Biochemist: The target is a bacterial HTH gntR-type domain-containing protein: MFRKPSPSSGVPIYVQIKEQIRHAIETGAISAGDQLPGIRSLAETLIINPNTVIKVYRELEQEGVLEILHGLGAFVASCRRSLSRAEEIRGAQELVHEFVDTLKKQGLAEGEIRRLFEAELAGEVQRR

The starting antibody Fv, numbered sequentially along its heavy (H:) and light (L:) chains, is: VH: QVQLVESGPGRVKPSQTLSLTCTVSGDSMSNSVISWNWIRQPAGKELEWIGRIYVGRGTVYNPSLKSRVTISVDRSKNEFSLTLNSVTAADTAVYFCGRAGLSAYIDYWGQGTLVTVSS VL: AIQMTQSPSTLSASVGDRVTITCRASQDVYIYLAWYQQKPGKAPKLLIYDADTLQSGVPTRFSGSGSGTEFTLTISSLQPDDFASYYCQQTFEYSTFGRGTKVEIK

Predicted starting complex, target first:
């Protein structure tokens, strides 16, 4: 079901696993209420550190994608929980941090990154 | 605000069943990722987690007590309960109920109720 | 079951002292570690969760650190209100409390 992440892709391993889980939910490969593999089991299958799986599951729980019932397992959430505005902003800040860091690693200068975000906000790629 | 209140008999005879109820106010017990816990503390001793229930999802028990313990919920009364079978003097303790949010840490505790197991 | 070894069992300290309490898990509990304060006749109060995150309303002189099997609660400058018993709790597998540390005046 889930594929071993690529250490050489330039995308952090935990991000790759988060996106695989989101994609599986979006495509219906796993549905609301379905149980994900246990931390140890997934780490063994993907040949990764269990701490990486813990980070992924906790972050997806904080985002309302997963429900972690300690002693019972991790499950796809049946509907996203409401988050406070502060929690939404913190989540957005983390996403922006990860994105900016990735672009810098690809060699983009700060000014180029700023212009890309400004253009996207201005809708220069999309009309409406 | 969330409040939890334990109730039940203060004394239970050996070999009988201990039954306690925790009445919950300020929370409708409708969030299935919130767990409802029982914890006990013998006089002057350490805390011992007994178990938790996720309403509509299942229960998890301390393995050392699993054979004797049942935790249940009555949604119509906004209560959850503890049943401990075949009690001995070693079961004498202050019993707390608790609500745990994400990550299973107990953020709301009842005041505690003393249960003495004696003849 | 995961055993939690908490040390010291009793600690004597004065107001203003830096106090350090340790908790060791018998196996990896990753970051699933909380600290509680309990005063006589009262229910415990959550201080720290996820090993190092301060609960809302808890004074900043309290801090937690560690992961895996070794964890520390630190009180940077002990206050009169801090004389109490302290417990660690792991929630990775079932739940287990440490035996407690009583922080006494003197």
């Amino acid at each position: 079901m889930f594929r071993k992440p690529s250490p050489s892709s330039g995308v952090p391993i935990y991000v790759q696993i988060k996106e695989q889980i989101r994609h599986a939910i979006e495509t219906g490969a796993i549905s609301a209420g379905d149980q994900l593999p246990g931390i140890r089991s997934l780490a063994e299958t993907l040949i990764i550190n269990p701490n990486t799986v813990i980070k992924v599951y906790r972050e997806l729980e904080q985002e309302g994608v997963l429900e972690i019932l300690h002693g019972l397992g991790a499950f796809v959430a049946s509907c996203r929980r409401s988050l406070s505005r502060a929690e939404e902003i913190r989540g957005a800040q983390e996403l922006v941090h990860e994105f900016v860091d990735t672009l810098k690693k690809q060699g983009l200068a700060e000014g180029e990154i700023r212009r890309l975000f400004e253009a996207e906000l201005a809708g220069e790629v999309q009309r409406r | 605000q969330v409040q939890l209140v334990e109730s039940g008999p203060g004394r239970v005879k050996p070999s009988q069943t201990l039954s306690l109820t925790c009445t919950v106010s300020g929370d409708s017990m409708s969030n299935s990722v919130i767990s409802w816990n029982w914890i006990r503390q013998p006089a002057g001793k350490e805390l011992e987690w007994i178990g938790r229930i996720y309403v509509g999802r299942g229960t998890v028990y301390n393995p050392s007590l699993k054979s004797r313990v049942t935790i249940s919920v009555d949604r119509s009364k906004n209560e959850f309960s503890l049943t401990l079978n075949s009690v001995t003097a070693a079961d004498t303790a202050v019993y707390f109920c608790g609500r745990a949010g994400l990550s299973a840490y107990i953020d709301y505790w009842g005041q505690g109720t003393l249960v003495t197991v004696s003849s | 079951a995961i055993q939690m070894t908490q040390s010291p069992s009793t600690l004597s300290a004065s107001v203003g002292d830096r106090v350090t309490i340790t908790c060791r898990a018998s196996q990896d509990v990753y970051i699933y570690l909380a600290w509680y304060q309990q005063k006589p006749g009262k229910a415990p109060k959550l201080l720290i969760y996820d090993a190092d995150t301060l609960q809302s309303g808890v004074p900043t002189r309290f801090s937690g650190s560690g992961s895996g099997t070794e964890f520390t609660l630190t009180i940077s400058s002990l206050q009169p209100d801090d004389f109490a018993s302290y417990y660690c709790q792991q929630t990775f597998e079932y739940s287990t409390f440490g035996r407690g540390t009583k922080v006494e005046i003197k």

Structural biologist: All structures and binding effects here are computed estimates, untested by experiment.

Biochemist: L:Y30, in CDR-L1, rests against the target's P50, N51 and I54. Should L:Y30L count as a gain-of-binding variant?

Structural biologist: No, it is predicted to lose binding. The complex no longer settles into a reliable pose. Leucine may be too small to cover that helical patch.

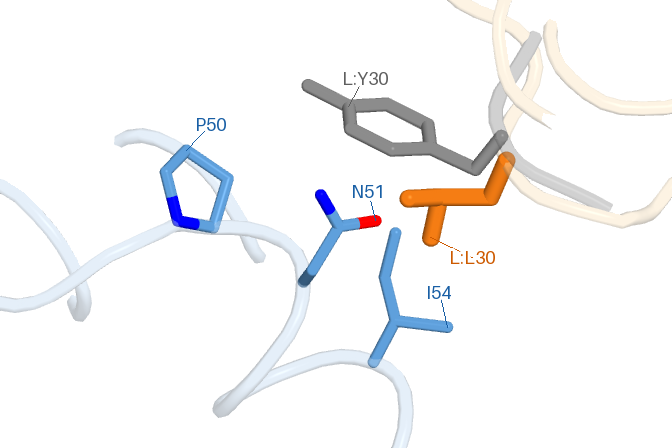
L:Y30L laid onto the earlier pose, with the old side chain gray, the new one orange and target P50, N51 and I54 blue. Throughout, dashed lines are the polar contacts of just the one model drawn; the text follows the consensus of the predictions, so the two can differ.

Biochemist: H:G58, in CDR-H2, grazes target L72. Is H:G58Q predicted to improve on the starting design?

Structural biologist: No, it is a large step backward, with no dependable pose. The loop may need glycine's flexibility or small size.

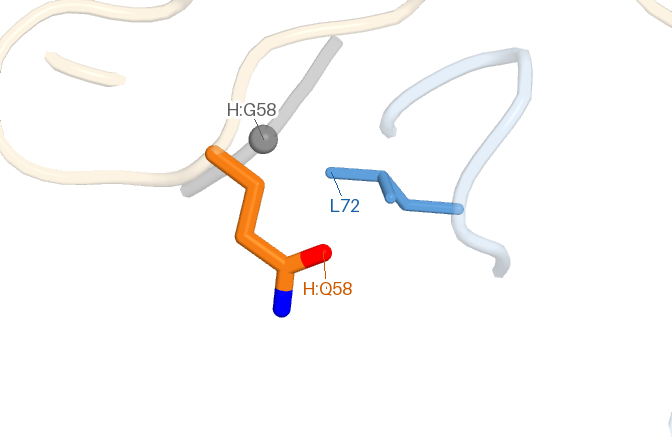
H:G58Q beside target L72.

Biochemist: H:Y54 in CDR-H2 lies against target L69 and L72 and hydrogen-bonds to the H70 backbone, while H:S103 in CDR-H3 brushes H70. Does H:Y54F+H:S103T sacrifice binding strength?

Structural biologist: Yes, predicted strength falls sharply, and the pose becomes uncertain. Losing tyrosine's hydroxyl could cost that hydrogen bond, but either swap might be responsible.

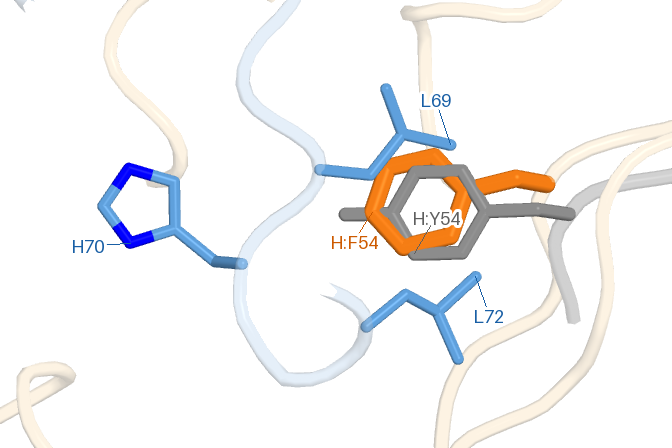
H:Y54F with target L69, H70 and L72.

Biochemist: H:L102, in CDR-H3, has glancing contact with target E61 and R81. Should H:L102R be avoided?

Structural biologist: No, it boosts predicted binding and becomes the current lead. Arginine only skims E61, so the contacts explain little, though its positive charge may suit the nearby glutamate.

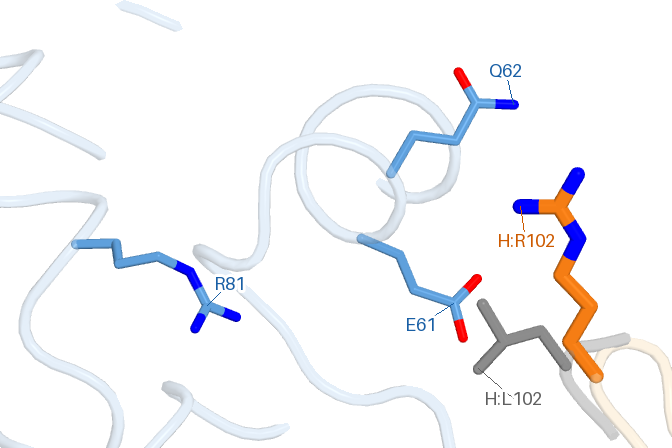
H:L102R with target E61, Q62 and R81.

Biochemist: L:D50, in CDR-L2, forms a salt bridge with target R58. Would you expect L:D50S to help the current lead engage the target?

Structural biologist: No, it should hinder engagement. Serine makes no lasting target contact, probably because a short, neutral side chain cannot replace the charge pair.

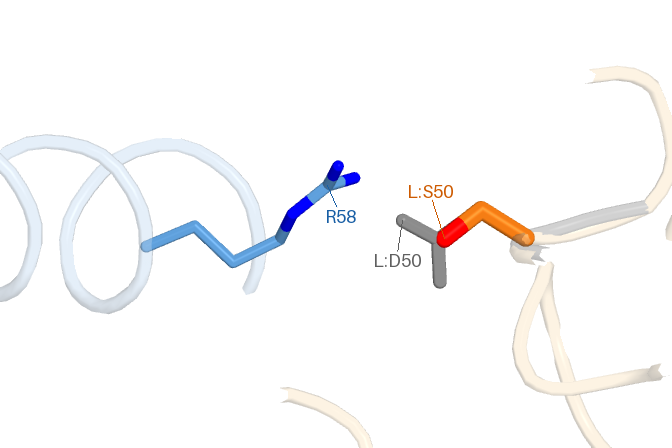
L:D50S near target R58, with the old binder laid onto the new pose.

Biochemist: H:G58L puts leucine where glycine just reaches target L72. Does it bind less or more avidly than the current lead?

Structural biologist: Far less avidly, by prediction, and without a credible pose. A nonpolar side chain fares as poorly as glutamine, pointing to size or backbone shape rather than polarity.

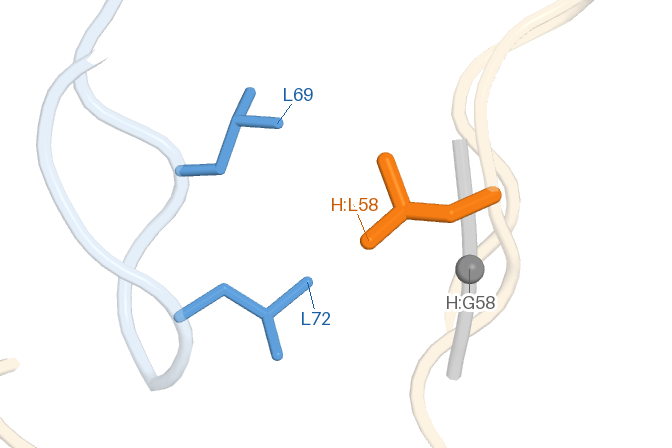
H:G58L with target L69 and L72.

Biochemist: H:V33 in CDR-H1 sits against target E67 and L69, and H:Y54 contacts L69, H70 and L72. Is H:V33I+H:Y54R a gain-of-binding variant?

Structural biologist: No, the predicted loss is large, and the binder's placement is unclear. Arginine may suit the two leucines poorly, or isoleucine may crowd the strand; this step cannot separate them.

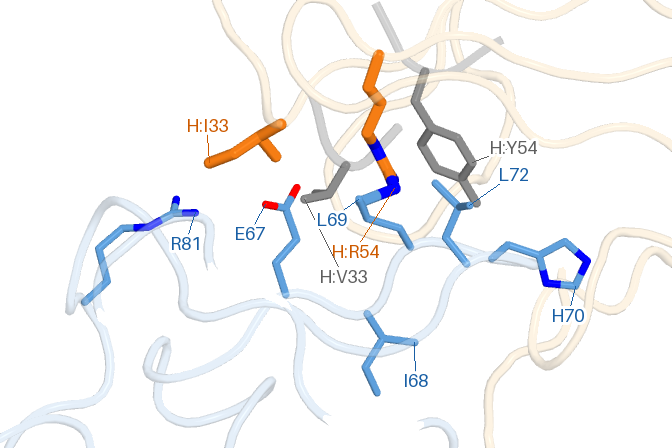
H:V33I+H:Y54R with target E67, I68, L69, H70, L72 and R81.

Biochemist: H:V33T+L:Y94T changes that same valine on target E67 and L69, plus a CDR-L3 tyrosine with no stable target contact. Is it predicted to improve on the current lead?

Structural biologist: Yes, it is an improvement, and both swaps carry forward. H:T33 keeps valine's contacts, while L:T94 stays off the target. Elsewhere, H:S103 gains a hydrogen bond to target R58 and L:F92 meets I39, although L:Y32 leaves I54 and H:R102 nears the like-charged R58. Threonine may offer valine's shape with polarity better suited to E67, but neither swap can be credited alone.

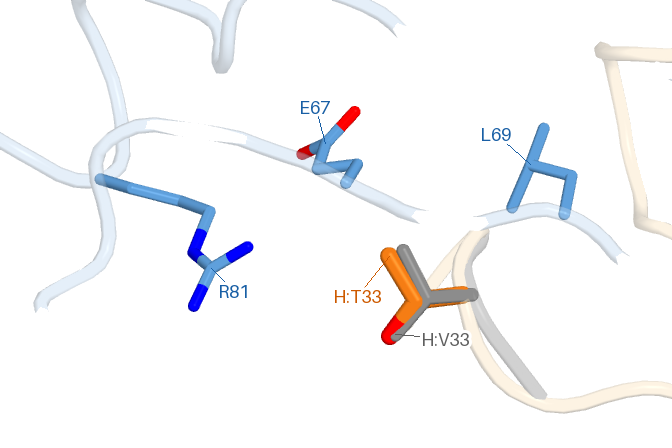
H:V33T with target E67, L69 and R81.

Biochemist: Does H:G58S, at the glycine bordering target L72, sacrifice strength?

Structural biologist: Yes, predicted strength drops, even though serine now nestles against L72. The penalty is milder than for glutamine or leucine, suggesting that any side chain strains this loop and larger ones do so more.

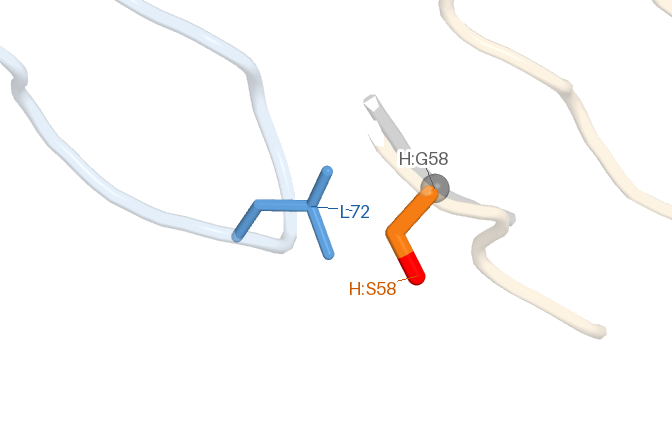
H:G58S beside target L72.

Biochemist: In the current lead, L:Y30 covers target P50 and I54. Should L:Y30A be avoided?

Structural biologist: Yes, modelled binding drops. Alanine keeps I54 but loses P50, and the hydrogen bond from H:S103 to target R58 disappears. As with leucine, the ring's broad surface seems to be missed.

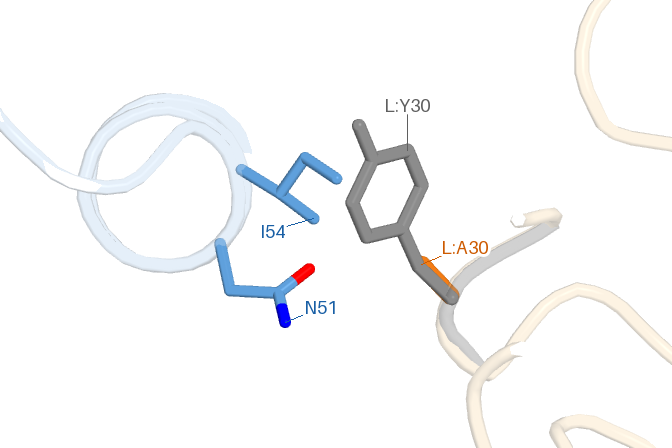
L:Y30A with target N51 and I54, the old binder laid onto the new pose.

Biochemist: H:V60, in CDR-H2, fits against target G71 and L72. Would you expect H:V60W to help engagement?

Structural biologist: No, it should hinder it severely. No convincing pose emerges, plausibly because tryptophan is too bulky for a site so near the target backbone.

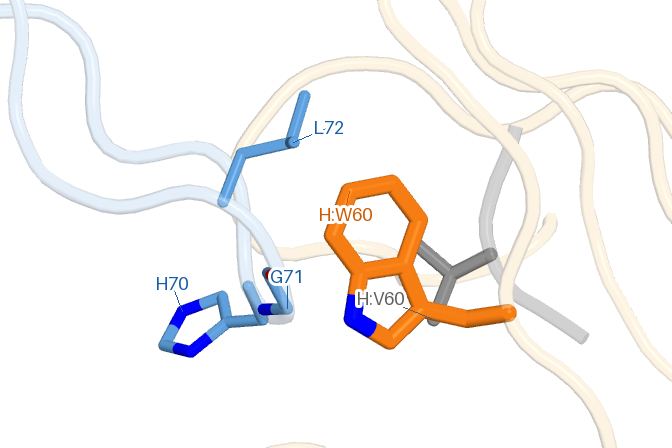
H:V60W with target H70, G71 and L72.

Biochemist: H:R57, in CDR-H2, makes a salt bridge with target E67 and leans on L69. Does H:R57V bind less or more avidly than the current lead?

Structural biologist: Less avidly, the model suggests. Valine retains L69, and L:Y30 regains target N51, but that apparently cannot offset the lost salt bridge.

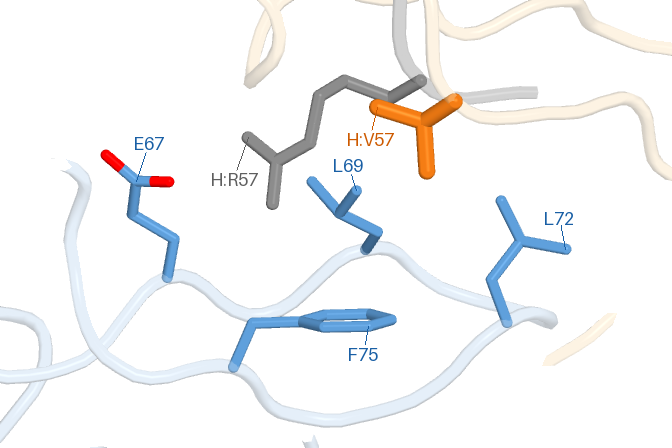
H:R57V with target E67, L69, L72 and F75.

Biochemist: H:Y54V+L:Y30F replaces two tyrosines, the first on target L69, H70 and L72, the second on P50 and I54. Is this a gain-of-binding variant?

Structural biologist: No, it is predicted to lose heavily, with no trustworthy pose. Valine lacks both the ring and the hydroxyl, while phenylalanine lacks only the hydroxyl. That makes H:Y54V the likelier cause, though neither is isolated.

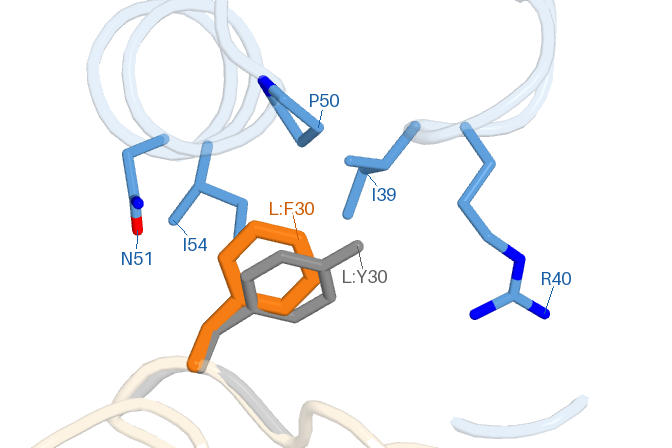
L:Y30F laid onto the earlier pose, with target I39, R40, P50, N51 and I54.

Biochemist: H:R52, in CDR-H2, hydrogen-bonds to the backbone of target H70. Is H:R52Y predicted to improve on the current lead?

Structural biologist: No, it is a step backward. Tyrosine keeps that bond and adds packing on H70, while L:Y32 recovers target I54 and H:R102 moves away from R58. However, H:S103 loses its bond to R58 and L:F92 loses I39, so the ring may shift the binder unfavorably.

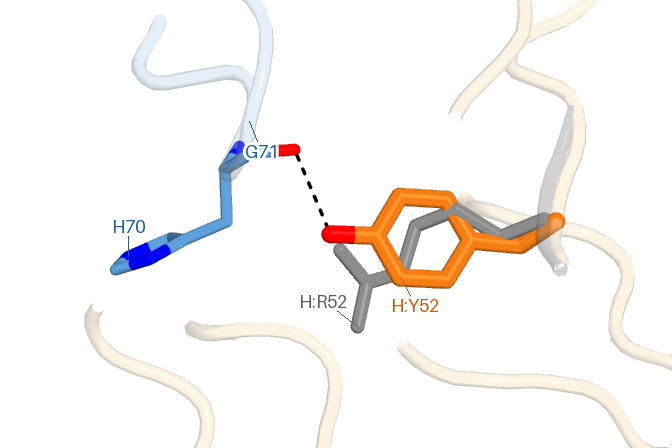
H:R52Y with target H70 and G71, the old binder laid onto the new pose.

Biochemist: Which design is best overall?

Structural biologist: H:V33T+H:L102R+L:Y94T, which has a confidently modelled interface and is predicted to bind far better than the start: VH: QVQLVESGPGRVKPSQTLSLTCTVSGDSMSNSTISWNWIRQPAGKELEWIGRIYVGRGTVYNPSLKSRVTISVDRSKNEFSLTLNSVTAADTAVYFCGRAGRSAYIDYWGQGTLVTVSS VL: AIQMTQSPSTLSASVGDRVTITCRASQDVYIYLAWYQQKPGKAPKLLIYDADTLQSGVPTRFSGSGSGTEFTLTISSLQPDDFASYYCQQTFETSTFGRGTKVEIK

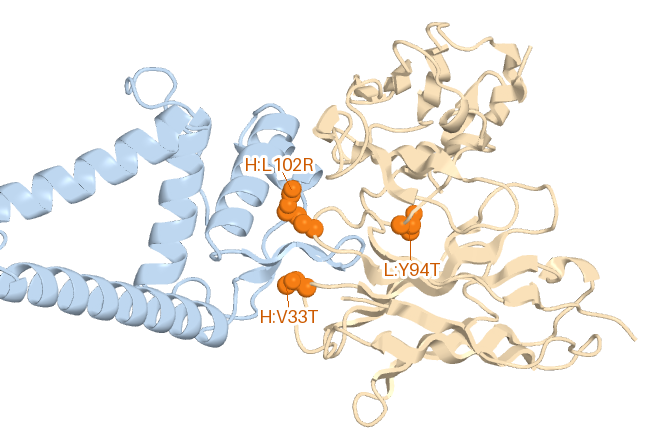
The final complex, with the target pale blue, the binder pale orange and the changed side chains as orange spheres.

Biochemist: So what does this target want from a binder?

Structural biologist: The predictions favor a close grip on its E67 to L72 stretch. H:R52 and H:Y54 hydrogen-bond to the H70 backbone, and the backbone of L:T91, L:F92 and L:E93 bonds to H70 and G71. Compact side chains at H:T33 and H:V60 fit alongside, with glycine preferred at H:G58.

They also favor opposite charges: H:R57 for target E67, L:D50 for R58 and, more tentatively, H:R102 by E61. On the helices, the ring of L:Y30 covers target P50 and I54, L:F92 meets I39, and H:S103 hydrogen-bonds to R58.

They argue against adding bulk at H:G58 or H:V60, putting a ring at H:R52, shrinking L:Y30 or breaking either salt bridge. H:Y54 also looks worth keeping, although it is only ever changed alongside another residue.